# Fitting a minibinder to acyl-CoA dehydrogenase family member 11

The surface covered by this binder consisted of a helix, the loop following it, and neighboring strands and loops. It belonged to acyl-CoA dehydrogenase family member 11 from Anthozoa, and the sequence used may represent a single domain. All structures and effects described here were computed from models of the interface, and none was measured.

Target sequence: MDTSEVRAEHKFDRIALDKYLARHLRGYPSNSNENLVVRQYRHGQSNPTFYMRKGSQEFVMRKKPPGKLLRHAHQVEREFDFTEALHKVGFPVATPLHLCQDVSVVGTEFYIMEHVQV

Starting binder, 86 residues: MDKFKLREFFDLVDDGDPEELKKAFFAFLKIVVEFMKRNGIPSEEIKRVYFKLYEEYDGFDSDEIRDILYRQLKSLEKYIREKERQ

Folding the sequences together gives this model.
């Protein structure tokens, strides 16, 4: 897996994210004994993309990069909607699990999808 | 979709300029339409899904198109490989 520590310019509040996912993501472990592991994929990505694991649950987060809101402010929503449309018709995609448009959680909008092992 | 056609797609996505990526994106939509037809999805639903995906194209820049296509082609490659093993 080609991942690294989260880049300094892409750091976010992991405690806030953990609490959010415990409330909103189905199947996410809610106990406090396991830490949320976060790694960042190294390259080849238009939006920052993170491998995440809590207990035995693995998933991927894609988030809008920090900084200016552009005319395309809903870019991650657009990606999520595109993937969701494919998933709904049974096209083989990583399952889209949750879209969060509350910027107070990690600073920008993000979505969660299943981690697909290769 | 056969192996040679999929390889052509990967080459285009990896090396394509914005116009080539636009062509690749619409070729991908054609694959999705063919998939839906093969799986018995009614024509009216196929049309609705196609236009939804088509409209979202305008909201993506070239780097996003490249990333989306790459991820979708990898998923499709895995699916085809798994079907061939069965």
């Amino acid at each position: 897996m080609d991942t690294s520590e989260v880049r300094a310019e892409h750091k976010f509040d992991r405690i806030a994210l953990d609490k959010y996912l415990a409330r909103h993501l189905r199947g996410y472990p809610s106990n406090s004994n396991e830490n949320l592991v976060v790694r960042q994929y190294r390259h080849g990505q238009s939006n920052p993309t993170f491998y995440m694991r809590k207990g035995s649950q693995e998933f991927v987060m894609r988030k809008k990069p920090p900084g200016k809101l552009l005319r395309h402010a809903h870019q991650v929503e657009r990606e999520f909607d595109f993937t969701e449309a494919l998933h709904k018709v049974g096209f083989p995609v990583a399952t889209p699990l949750h879209l969060c448009q509350d910027v107070s959680v990690v600073g920008t909008e993000f979505y969660i999808m299943e981690h697909v092992q290769v | 979709m056969d192996k040679f056609k999929l390889r052509e797609f990967f080459d285009l996505v990896d090396d394509g300029d914005p116009e080539e990526l636009k062509k690749a994106f619409f070729a991908f939509l054609k694959i999705v339409v063919e998939f839906m037809k093969r799986n018995g999805i009614p024509s009216e639903e196929i049309k609705r899904v196609y236009f939804k995906l088509y409209e979202e194209y305008d909201g993506f820049d070239s780097d996003e198109i490249r990333d989306i296509l790459y991820r979708q082609l990898k998923s499709l490659e895995k699916y085809i490989r798994e079907k061939e093993r069965q």

In the starting model, binder helices 2 and 3 lay against target F82, L86, V89 and F91. Binder helix 4 ran from target S46 and R62 to P92 and V116. Each variant was made from, and compared with, the best design so far, called the parent.

## 1. F28V

The F28V variant's predicted affinity sank far below the parent's. In binder helix 2, F28 had packed against target F82, L86 and F91. With valine, the complex could not be modelled reliably, so the new contacts were unknown. A short, branched side chain probably could not span this hydrophobic patch.

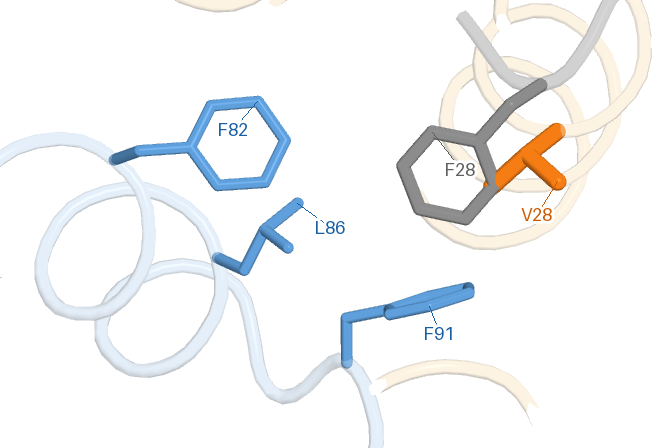
F28V near target F82, L86 and F91, with the old side chain gray, the new one orange and target residues blue. Each close-up shows one of several predicted models, with close polar atoms joined by dashes; the text follows the consensus of the predictions, so the two can differ.

## 2. F35L, E56G, E64D and R71Y

The predicted effect of F35L, E56G, E64D and R71Y together was negative. In helix 2, leucine kept F35's contact with target F91 but lost G90 and P92. In helix 3, glycine removed a negative charge near target D81, but also the packing on F82.

In helix 4, D64 formed hydrogen bonds to target S46 and Q75 while remaining near the like-charged E79. Y71 removed a positive charge beside target R62 and packed on M1, T49 and R62. Lost packing may have outweighed these gains, although no single replacement could be blamed.

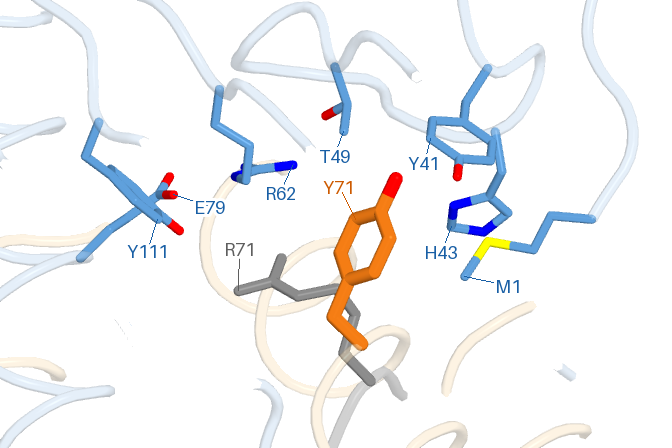
R71Y with nearby target residues, including M1, T49 and R62.

## 3. F28Y

For binding to the target, F28Y was predicted to be neutral. Tyrosine preserved the packing on target F82, L86 and F91, suggesting that the ring mattered and an added hydroxyl was tolerable. Binder F60 lost contact with target F82, and binder Q72 with target L86, at no evident net cost. The parent was retained.

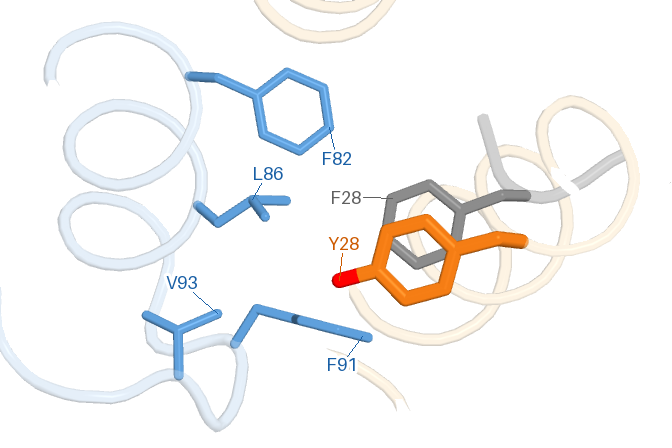
F28Y beside target F82, L86, F91 and V93.

## 4. E55S

The model suggested that E55S left affinity higher than before. Neither glutamate nor serine at this helix 3 position touched the target consistently, so the contacts did not explain the gain. Removing a negative charge may have acted indirectly. This variant became the parent.

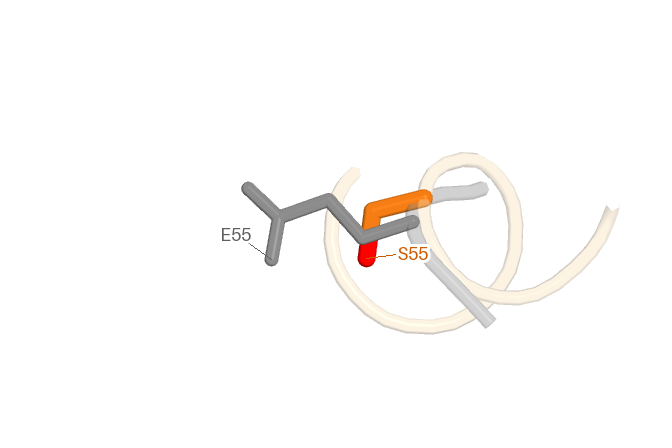
E55S, with no target residue close enough to be drawn.

## 5. F60H

With F60H, predicted affinity fell far below that of the parent. From the loop between binder helices 3 and 4, F60 had packed on target R78, E79 and F82. Histidine kept only R78. Its smaller, more polar ring was probably a poor cover for F82 and the hydrocarbon portion of E79. New contacts from binder Y70 to target H43 and binder Q72 to target F82 did not compensate.

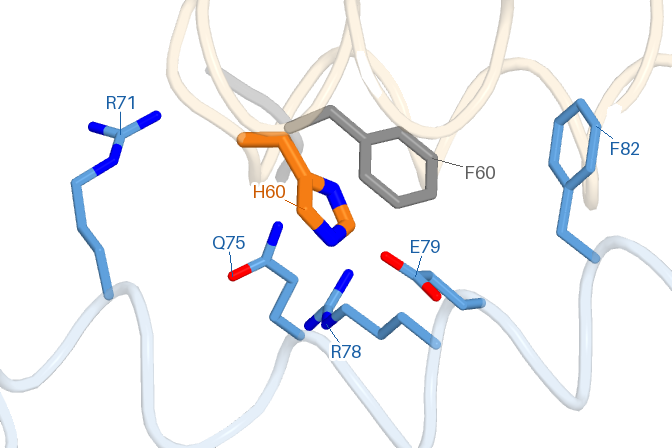
F60H near target R78, E79 and F82.

## 6. G59S

The effect of G59S on modelled binding was negative. At the end of helix 3, glycine had only grazed target H72 and R78. Serine packed on R78, and binder K78 gained a hydrogen bond to the backbone of target Q117, so the contacts did not account for the decline. Glycine adopts backbone angles that other residues disfavor, which may have suited the turn out of the helix.

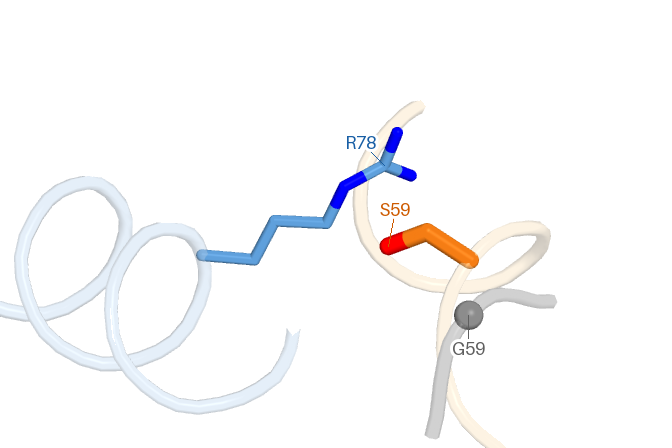
G59S beside target R78.

## 7. F28H

F28H was predicted to be detrimental to binding. Histidine reached target F91 but lost F82 and L86, while binder R71 and L76 gained contacts with target M113 and P92, respectively. Taken with valine and tyrosine, this result suggested that position 28 needed a large, mostly nonpolar ring. Aromaticity alone was apparently insufficient.

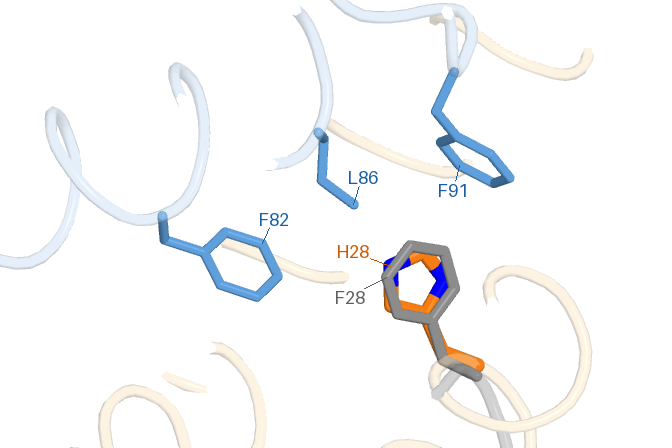
F28H among target F82, L86 and F91.

## 8. Q72I

The model suggested that Q72I left affinity about where it was. In helix 4, glutamine had packed on target L86, and isoleucine added F82 and V93. A nonpolar side chain suited these neighbors chemically, yet the wider contact brought no clear gain, and the replacement was not kept.

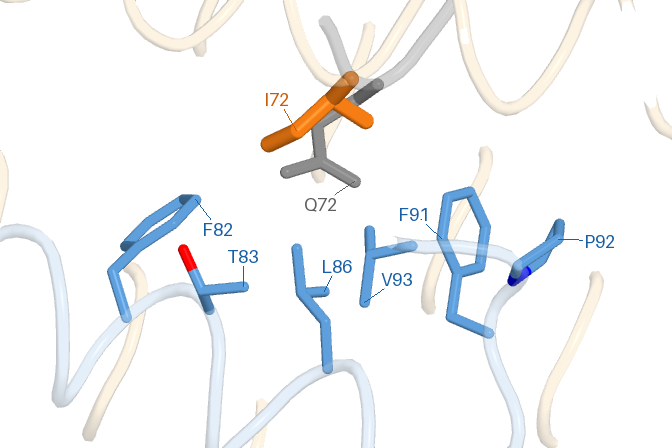
Q72I near target F82, L86 and V93.

## 9. Q72L

The Q72L variant's predicted affinity stayed level with the parent's. Leucine added target F82 to the existing L86 contact, but binder F28 lost target F82 and binder I31 lost target F91. Packing seemed to have been redistributed rather than improved, and glutamine remained.

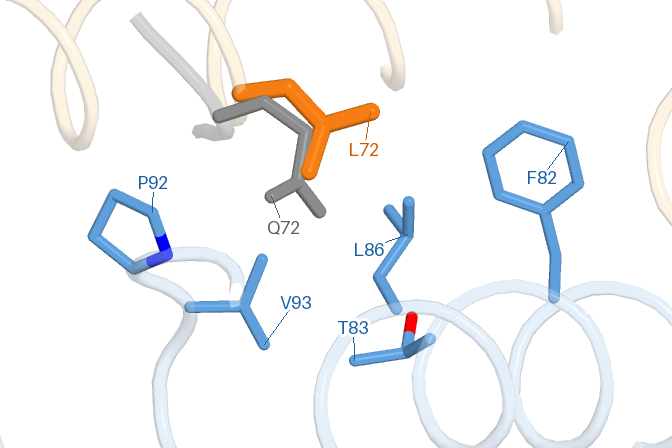
Q72L near target F82, T83 and L86.

## 10. F35W

The computed effect of F35W on binding was neutral. Tryptophan covered target G90, F91 and P92, just as phenylalanine had, while binder D67 lost its packing on target Q45. This target loop apparently accommodated a larger ring without rewarding it, and F35 stayed.

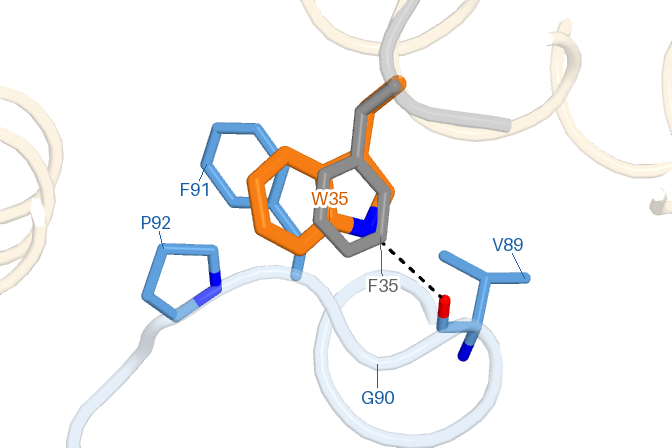
F35W against target V89, G90, F91 and P92.

## 11. F60Y, E64S, D67H and Q72W

The combination of F60Y, E64S, D67H and Q72W was detrimental to predicted binding. Y60 formed a hydrogen bond to the backbone of target R78 but gave up packing on E79 and F82. S64 replaced the like-charge pairing with target E79 by hydrogen bonds to Q75 and E79. W72 exchanged target L86 for F91 and P92.

In helix 4, D67 had formed a salt bridge with target R62 and a hydrogen bond to S46. Histidine lost both, instead packing on target R62 and M113 and bonding to Y111, while binder D63 took over the salt bridge. The loss of F82 contact at position 60 echoed F60H, but the four effects could not be separated.

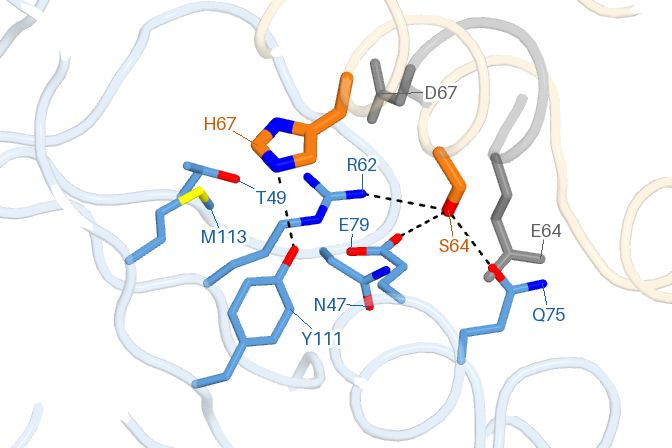
D67H and E64S near target R62, Q75, E79, Y111 and M113.

## 12. S75V

According to the model, S75V raised affinity for the target. Serine in helix 4 had only brushed target P92, V93 and A94, whereas valine packed on P92 and V93. Binder I68 also gained contact with target E79. Valine's methyl groups probably filled a nonpolar space that the small, polar serine had left open. S75V joined E55S in the parent.

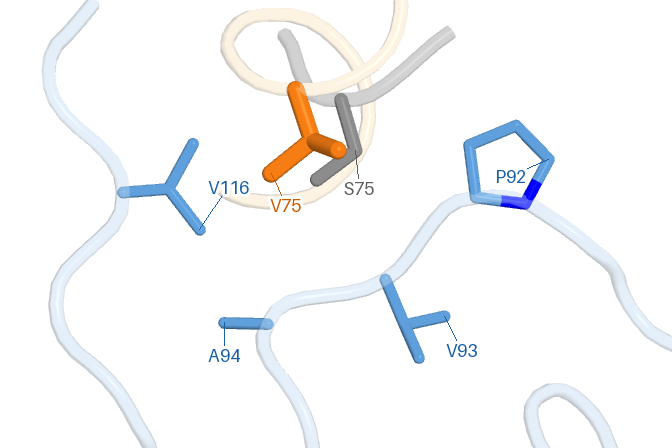
S75V beside target P92, V93, A94 and V116.

## 13. E56L, F60M, D63A and E64Q

With E56L, F60M, D63A and E64Q, predicted affinity rose above the parent's. L56 extended the glutamate's packing on target F82 to R78 and D81. M60 retained target R78, E79 and F82, indicating that a flexible nonpolar chain could cover the same ground as the ring.

In helix 4, A63 packed on target Q45 and S46, where aspartate had made only a glancing contact with S46. Q64 formed hydrogen bonds to target E79 and the backbone of Q75, whereas glutamate had placed a like charge near E79. Removing acidic groups near an acidic stretch of the target plausibly helped, though no replacement was tested alone. All four were carried forward.

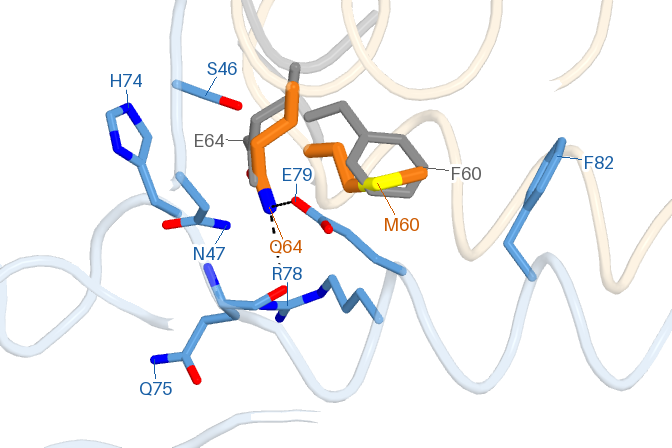
E64Q and F60M near target H74, Q75, R78, E79 and F82.

## 14. K74L

K74L had a neutral effect on predicted binding. Lysine in helix 4 had scarcely reached target V118, while leucine packed on M1 and V118. These residues were the two ends of the modelled chain and may have offered little firm support. Lysine was kept.

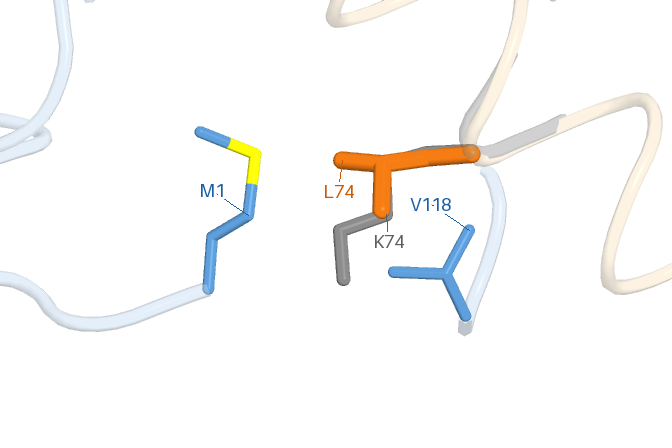
K74L with target M1 and V118.

## 15. R71M

For modelled binding, R71M was neutral. In this parent, arginine only skimmed target Y41, T49, V60, R62 and M113. Methionine packed on target R62 without bringing a positive charge, but the parent had already lost that close like-charge pairing, perhaps leaving little to relieve. The parent was unchanged.

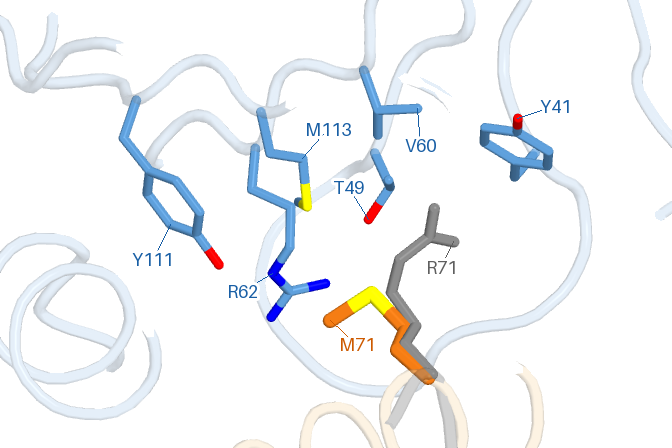
R71M facing target Y41, T49, V60, R62, Y111 and M113.

## 16. I68V

The model suggested that I68V left affinity essentially unchanged. Both side chains packed on target E79 and F82 from helix 4, so isoleucine's extra carbon appeared dispensable. Valine offered no clear advantage and was not adopted.

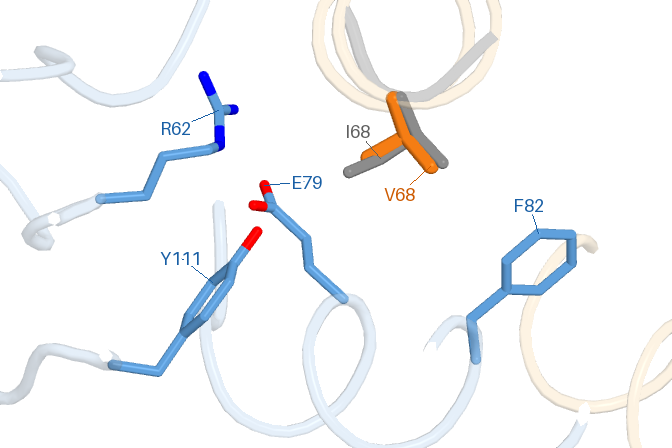
I68V near target R62, E79, F82 and Y111.

## 17. Y70R

The Y70R variant's predicted affinity remained close to the parent's. Tyrosine in helix 4 had packed on target H43, whereas arginine found no consistent partner. Binder R71 gained hydrogen bonds to target T83 and Y111 but approached the like-charged R62, and binder Q72 lost target F91. These changes may have offset one another, and tyrosine stayed.

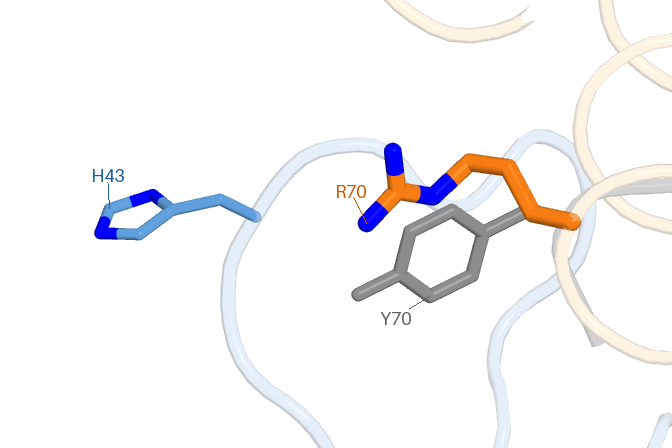
Y70R beside target H43.

## The resulting design

Variant 13 was the best overall, carrying E55S, E56L, F60M, D63A, E64Q and S75V. Its predicted binding was far better than that of the starting design, and its interface was modelled with confidence.

Final sequence: MDKFKLREFFDLVDDGDPEELKKAFFAFLKIVVEFMKRNGIPSEEIKRVYFKLYSLYDGMDSAQIRDILYRQLKVLEKYIREKERQ

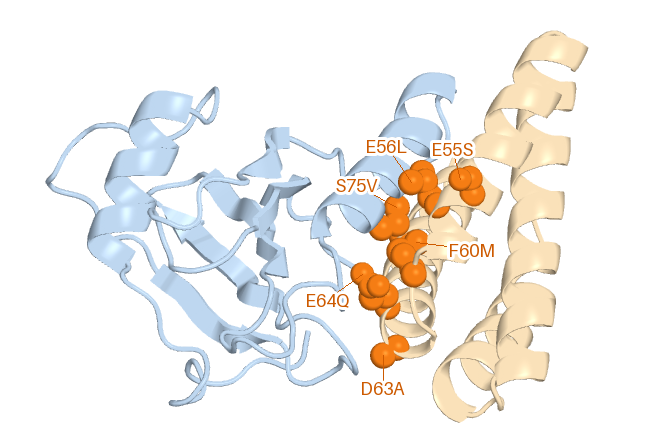
The final complex, with the target pale blue, the binder pale orange and side chains that differ from the start as orange spheres.

## What the predictions favored

The predictions favored nonpolar coverage of target F82, L86, V89, F91 and P92. Binder position 28 needed phenylalanine or tyrosine, and position 35 accepted phenylalanine or tryptophan, with F25, I31, V32, M36 and L53 packing around them. At position 60, the favored designs had phenylalanine or methionine reaching target F82. Valine was preferred to serine at position 75, against target P92 and V93.

Near target E79 and D81, the favored design had uncharged residues: leucine at 56 and glutamine at 64, introduced together with methionine at 60 and alanine at 63. It retained binder D67, paired with target R62 and S46. Serine at 55 was also favored, for reasons the contacts did not reveal.

The models argued against valine or histidine at 28, histidine at 60 and serine in place of G59. The single replacements tried at 68, 70, 71, 72 and 74 made little difference, so additional contacts alone were no assurance of better predicted binding.